The binder covers a stretch of β-strands and adjoining loops on an RHS repeat domain-containing protein from Prevotella, where an exposed strand edge runs beside a patch of hydrophobic side chains. All structures here are modeled, and the effects on binding are estimates that no experiment has tested.

Target sequence: MLETRVTDALGRHAESYTDEKGRNRETVQHASGDNITVKYDYDAVGQVTAVHHPNGKATTYGYDLLGRKLRVNHPDAGEVTCTYDAAGNL

Starting design, an 88-residue minibinder: SNRLPIRLDVLADVLESALPGDPDVADAKVDATLHAKDGDVSTYDAVLTYFDKDGRLLRTANATIVVEGNVLRVESDDGLRLTMTFNN

At the start, binder strand 5 pairs with the target's edge strand: binder R81, T83, T85 and N87 form backbone hydrogen bonds with target D85, T83, T81 and E79, respectively. Binder helix 1 lies alongside, reaching target Y61, K69, H74, V80 and C82. Each variant carries one or more swaps in the binder and is compared with the parent, the best design up to that point.

The first variant combines D77M, G79K and R81M. Binder D77 has no lasting contact with the target, G79 grazes target D85 and A87, and R81 rests against target D85 while pairing with its backbone. With these swaps, the binder may well bind just as before, according to the prediction, so the parent stays. M77 remains out of contact, K79 only brushes target A87 and G88, and M81 keeps the backbone bond while also reaching target A87.

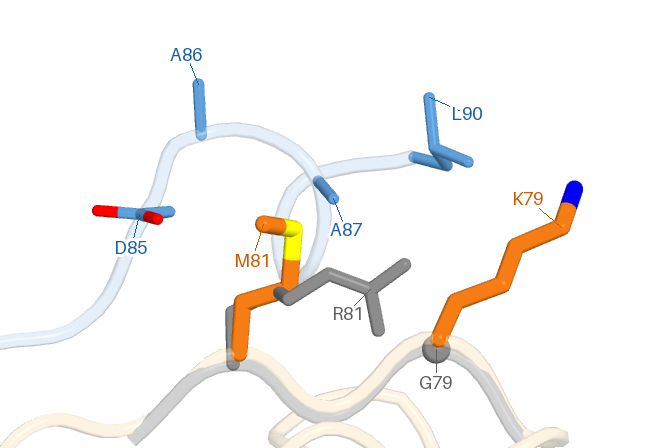
R81M and G79K near target D85, A86, A87 and L90, with old side chains in gray, new ones in orange and target residues in blue. Only one of the repeated predictions is pictured each time, with dashes for its possible hydrogen bonds; the text counts only contacts that most of the models share.

R81M is next taken alone, replacing the arginine that lies against target D85. Its predicted effect on binding is essentially null, and it is not kept. Methionine preserves the backbone bond, which does not depend on a charged side chain. Elsewhere, binder R73 gains a salt bridge to target D85, while binder E16 loses its bridge to target K69.

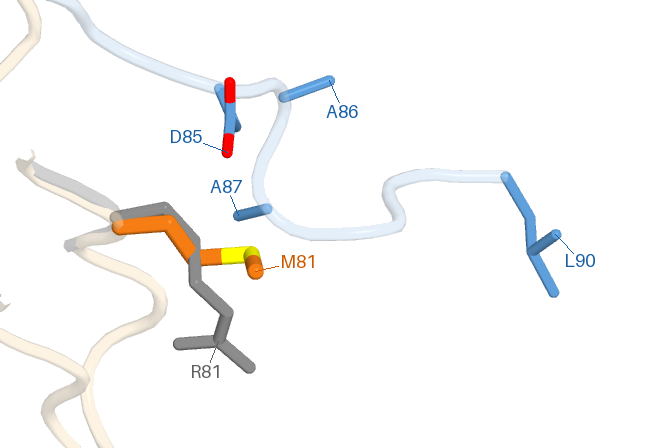
R81M beside target D85, A86, A87 and L90.

L19N alters the loop after helix 1, where the leucine has no persistent target contact. Predicted affinity increases relative to the parent, and this variant becomes the new parent. The asparagine makes no lasting contact either, and binder R7 ceases to rest on target A77, so the contacts do not explain the gain.

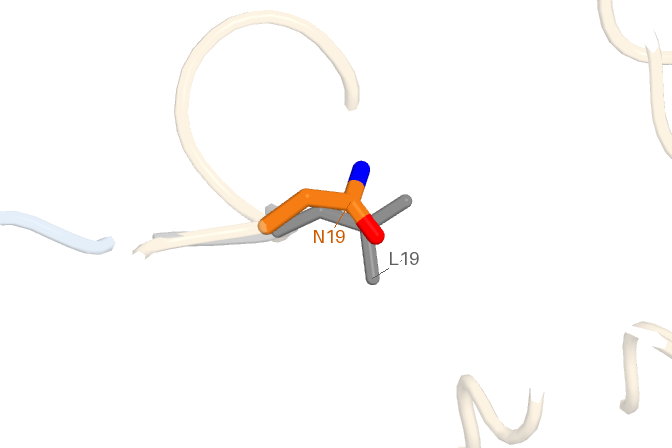
L19N, with no target residue near enough to be drawn.

R7K, D13Q and L82A come together. In the current parent, binder R7 forms a salt bridge with target D76, and L82 lies against target Y84. Binder D13 leans on target Y61, hydrogen-bonds to it, and holds target K69 through both a backbone hydrogen bond and a salt bridge. With these swaps, the binder is expected to bind far less avidly, and they are dropped. No reliable bound arrangement emerges. Losing the charge at 13 or the hydrophobic bulk at 82 could each contribute.

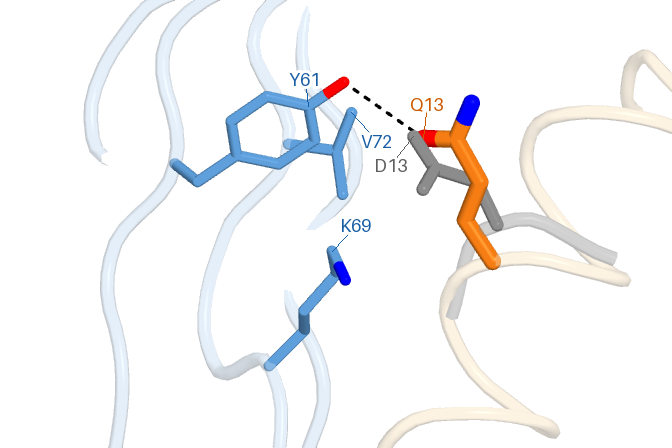
D13Q near target Y61, K69 and V72.

Another variant joins R7K and L82H with T85I. Binder R7 and L82 engage target D76 and Y84, and T85 pairs with the backbone of target T81. The computed effect on binding is strongly unfavorable, and the parent stands. The complex cannot be modeled with confidence. Histidine is more polar and rigid than leucine and may fit poorly against the tyrosine, although its share is not isolated.

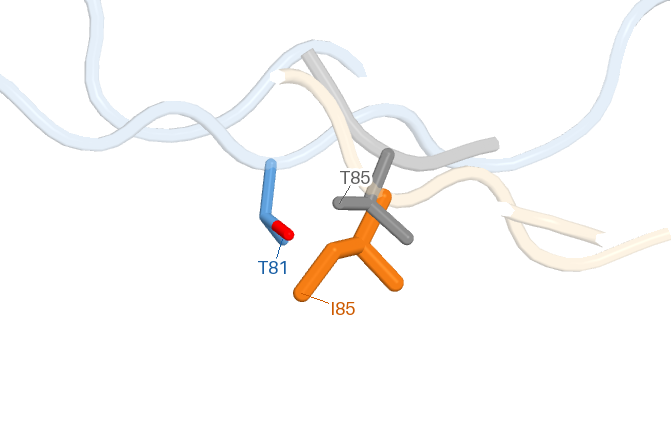
T85I opposite target T81.

R7K, D13E and R81K all conserve charge, at binder positions that contact target D76, the Y61 and K69 pair, and D85, respectively. Predicted affinity roughly matches that of the parent, which is retained. K7 loses touch with the target, while neighboring binder I6 settles on target A77. E13 keeps the hydrogen bonds but not the salt bridge, and K81 keeps the strand pairing. Both lost bridges therefore seem dispensable here, and R7K alone is an unlikely cause of the two preceding declines.

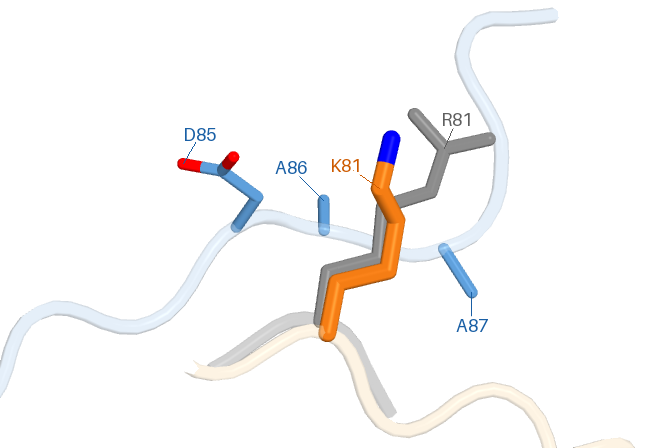
R81K beside target D85, A86 and A87.

A18E, M84E and N87H span the helix and the strand. Binder A18 lightly touches target R68 and Y84, M84 rests on target V80, and N87 pairs with the backbone of target E79. The modeled binder may well bind much less avidly, and the swaps are set aside. Its placement on the target is uncertain. Burying a glutamate against V80 would be costly, which offers one plausible explanation.

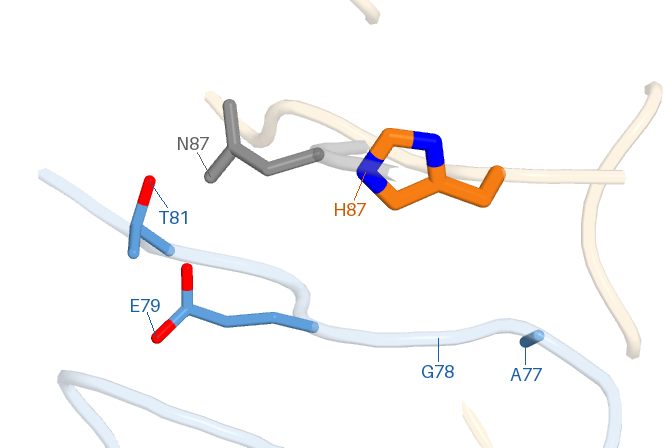
N87H, overlaid on the parent's pose, near target A77, G78, E79 and T81.

V10H, G79R and L82Q replace the binder valine on target V80, a glycine that skims target A87, and the leucine on target Y84. The predicted effect is strongly unfavorable, so the parent is unchanged. No dependable complex is obtained. Two hydrophobic contact residues become polar at once, and either could account for the loss.

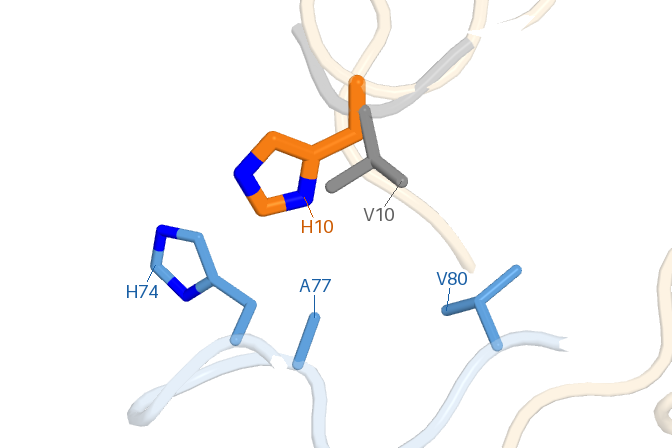
V10H, superposed on the parent's pose, near target H74, A77 and V80.

S17T, D78Q and L80G are combined next. Binder S17 hydrogen-bonds to the backbone of target K69, D78 has no lasting contact, and L80 lies against target Y84. Computed affinity rises relative to the parent, and all three swaps are carried forward. T17 keeps the hydrogen bond, Q78 rests on target N89, and G80 pairs with the backbone of that same residue. Binder L15 and N19 now engage target L90, and A18 meets target Y84. Removing the leucine side chain may make room for the target's C-terminal tail, though no swap can be credited individually.

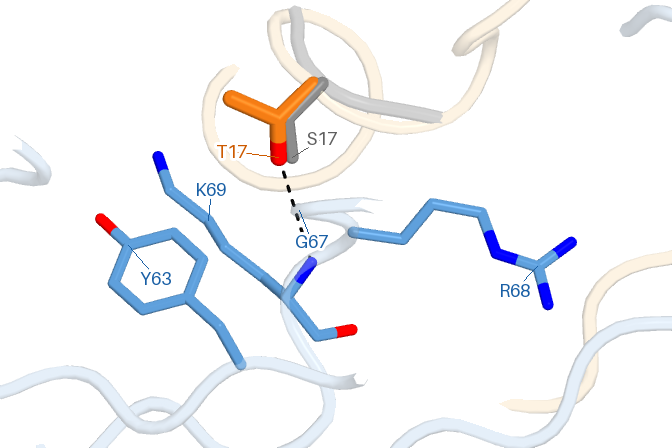
S17T near target Y63, G67, R68 and K69.

D13S, G80R and F86V follow on this new parent. Binder D13 holds target Y61 and K69, G80 pairs with target N89, and F86 covers target A77 and V80. With these swaps, the binder is predicted to bind less avidly, and none is kept. S13 retains only the backbone hydrogen bond to K69, and V86 scarcely reaches the hydrophobic patch. R80 lies along target A87, G88 and N89 without the backbone pairing, and binder V74 loses target L90. Each swap gives something up, so the cost may be shared.

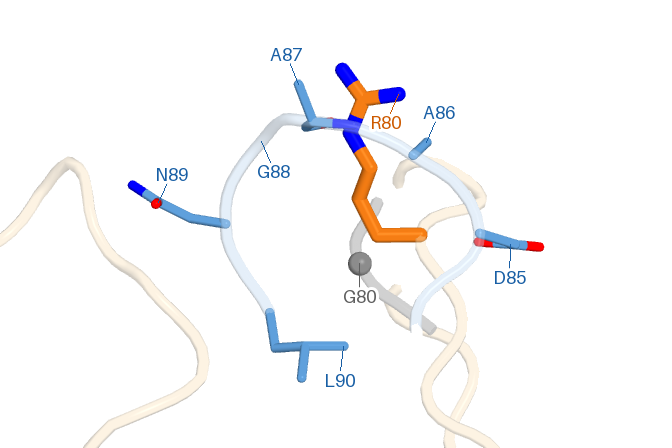
G80R beside target residues D85 through L90.

A18I, S76D and G80N surround the tail. Binder A18 rests on target Y84, S76 hydrogen-bonds to the backbone of target N89 and touches L90, and G80 pairs with N89. The modeled effect on binding is unfavorable, and the parent remains. I18 only grazes target R68 and Y84, while D76 and N80 have no lasting contact. Binder L15, N19 and Y50 also lose interactions with target L90, suggesting that the tail is dislodged. Leucine, arginine and asparagine at 80 all lack the pairing seen with glycine.

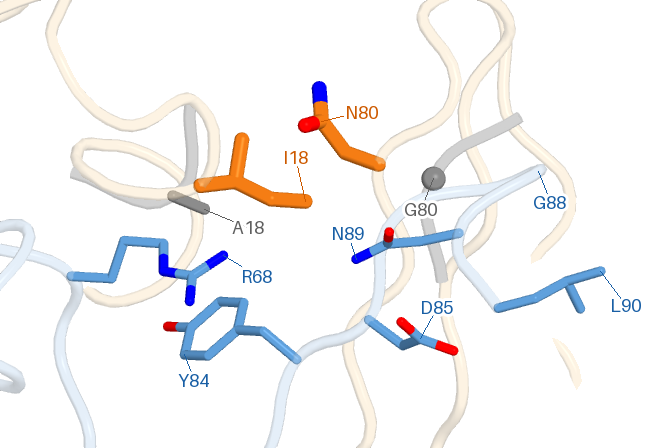
A18I and G80N near target R68, Y84, D85, G88, N89 and L90.

T17L, N19L and D22P alter the end of helix 1 and the following loop. Binder T17 and N19 hydrogen-bond to the backbones of target K69 and L90, respectively, and D22 brushes target N89. Predicted affinity falls far below that of the parent, and the variant is discarded. The model gives no trustworthy binding geometry. Leucine side chains cannot form those hydrogen bonds, and proline may also distort the loop.

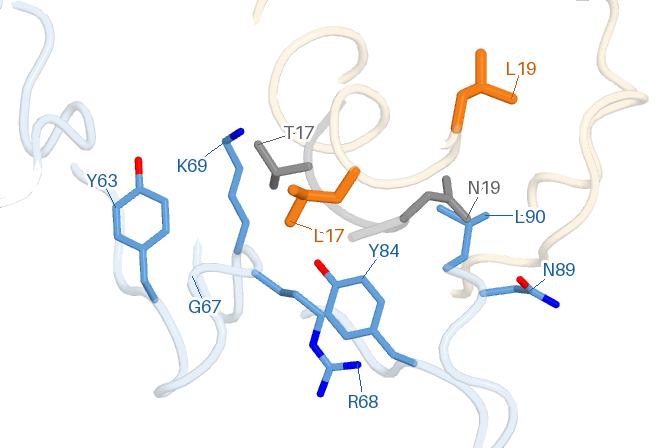
T17L and N19L near target R68, K69, Y84, N89 and L90.

N2S changes a residue at the start of helix 1 that has no persistent target contact. With this swap, the prediction is that the binder may well bind far less avidly, and it is not adopted. The bound arrangement becomes uncertain, for no reason evident in the contacts. That so mild a change can do this calls for caution in interpreting the other steep declines.

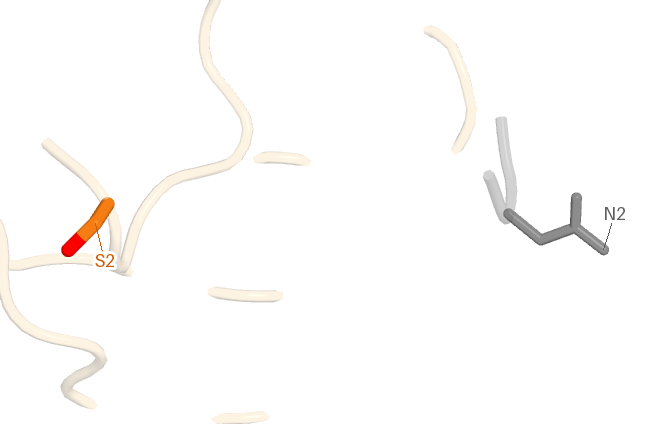
N2S, overlaid on the parent's pose, with no target residue close enough to show.

Q78E puts a charge on the binder loop residue that rests against target N89. The computed effect is about null, and the parent keeps its glutamine. The similarly shaped glutamate makes the same contact, which apparently depends little on charge.

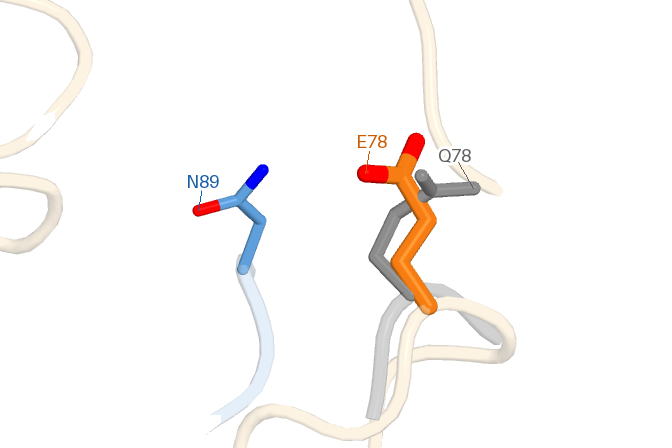
Q78E beside target N89.

P20A, V47K and L82G affect three separate segments. Binder P20 lies on target L66 and R68, V47 in strand 2 makes no lasting contact, and L82 sits against target Y84 and L90. Expected affinity drops sharply relative to the parent, which stays in place. A20 keeps the proline's contacts and K47 remains off the interface, but G82 only skims target T83, Y84 and L90. Binder V10 and F86 also lose target V80. A cavity at 82 is a likely contributor, since every replacement of this leucine accompanies a large decline, although always alongside other swaps.

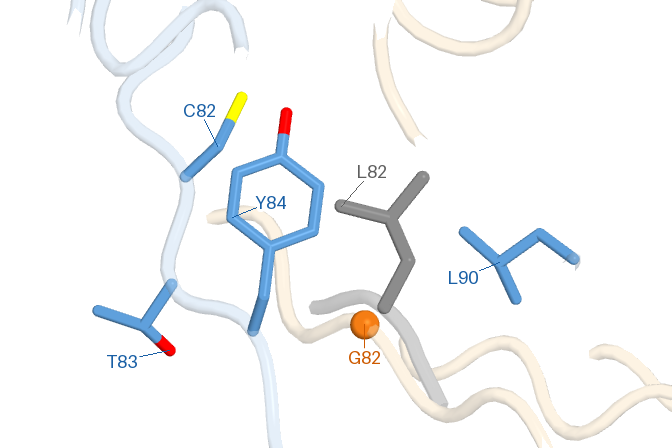
L82G near target C82, T83, Y84 and L90.

P5R, T43V and A61V lie in helix 1, strand 2 and strand 3. Binder P5 and T43 have no sustained target contact, and A61 just reaches target L90. With these swaps, the binder is predicted to bind more avidly, and the variant becomes the parent. R5 and V43 stay off the interface, while V61 sits firmly against L90. Binder G79 gains a backbone bond to target G88, and binder I6 and L82 meet target A77 and C82, although binder A18 loses target Y84 and R59 loses its hydrogen bond to L90. The valine may fill out the pocket around L90, but the other swaps could help by stabilizing the fold.

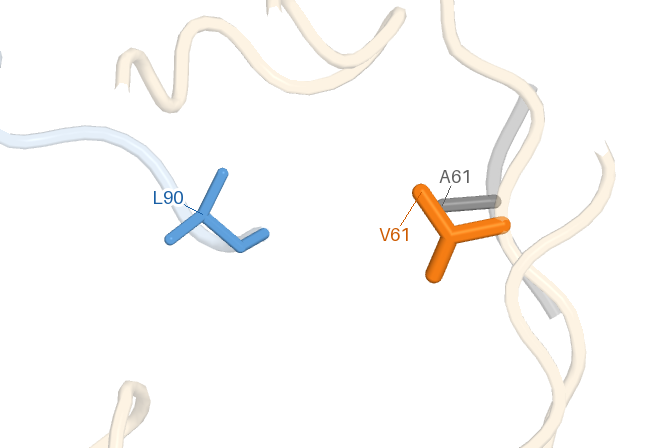
A61V beside target L90.

R81I replaces the binder arginine that pairs with the backbone of target D85 and now leans on target A86. Its predicted effect is close to null, and the parent is retained. I81 keeps the pairing and rests against D85, while binder G79 loses its bond to target G88. As with methionine and lysine, the backbone seems to do most of the work here.

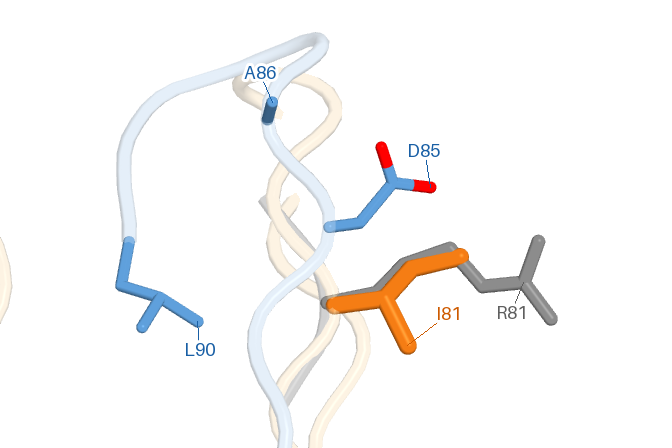
R81I near target D85, A86 and L90.

The best design overall carries P5R, S17T, L19N, T43V, A61V, D78Q and L80G. It is predicted to bind far better than the starting design, and its interface is modeled with confidence.

Final design: SNRLRIRLDVLADVLETANPGDPDVADAKVDATLHAKDGDVSVYDAVLTYFDKDGRLLRTVNATIVVEGNVLRVESDQGGRLTMTFNN

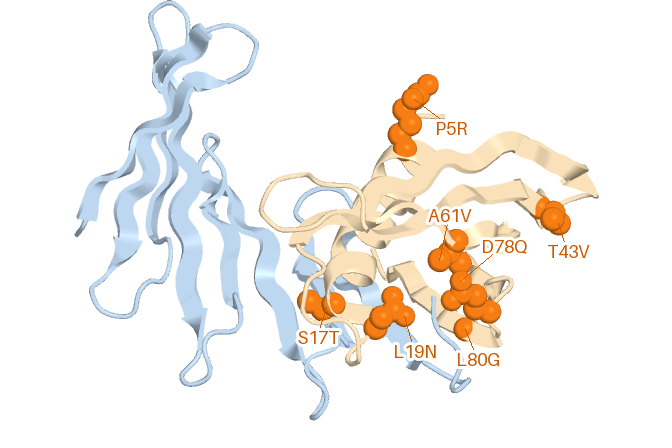
The final complex, with the target in pale blue, the binder in pale orange and side chains that differ from the start as orange spheres.

For this target, the predictions favor a binder that pairs with the edge strand through the backbones of binder positions 81, 83, 85 and 87, with wide latitude in the side chain at 81. Beside that strand, they favor hydrophobic residues: binder V10, M84 and F86 over target V80, and binder L82 against target C82, Y84 and L90. On the helix, the preferred designs have an acidic residue at 13, hydrogen-bonded to target Y61, and serine or threonine at 17 for the backbone of target K69.

The predictions also favor enclosing the target's tail. Binder glycines at 79 and 80 pair with target G88 and N89, binder L15, V61 and V74 surround target L90, and binder N19, Y50 and S76 hydrogen-bond to the tail's backbone. Changes to avoid, judging mostly from combined swaps, are smaller or polar residues at the hydrophobic positions, bulk at 80, and loss of the hydrogen-bonding side chains at 13, 17, 19 and 76. Positions away from the interface cannot be assumed neutral, as N2S shows.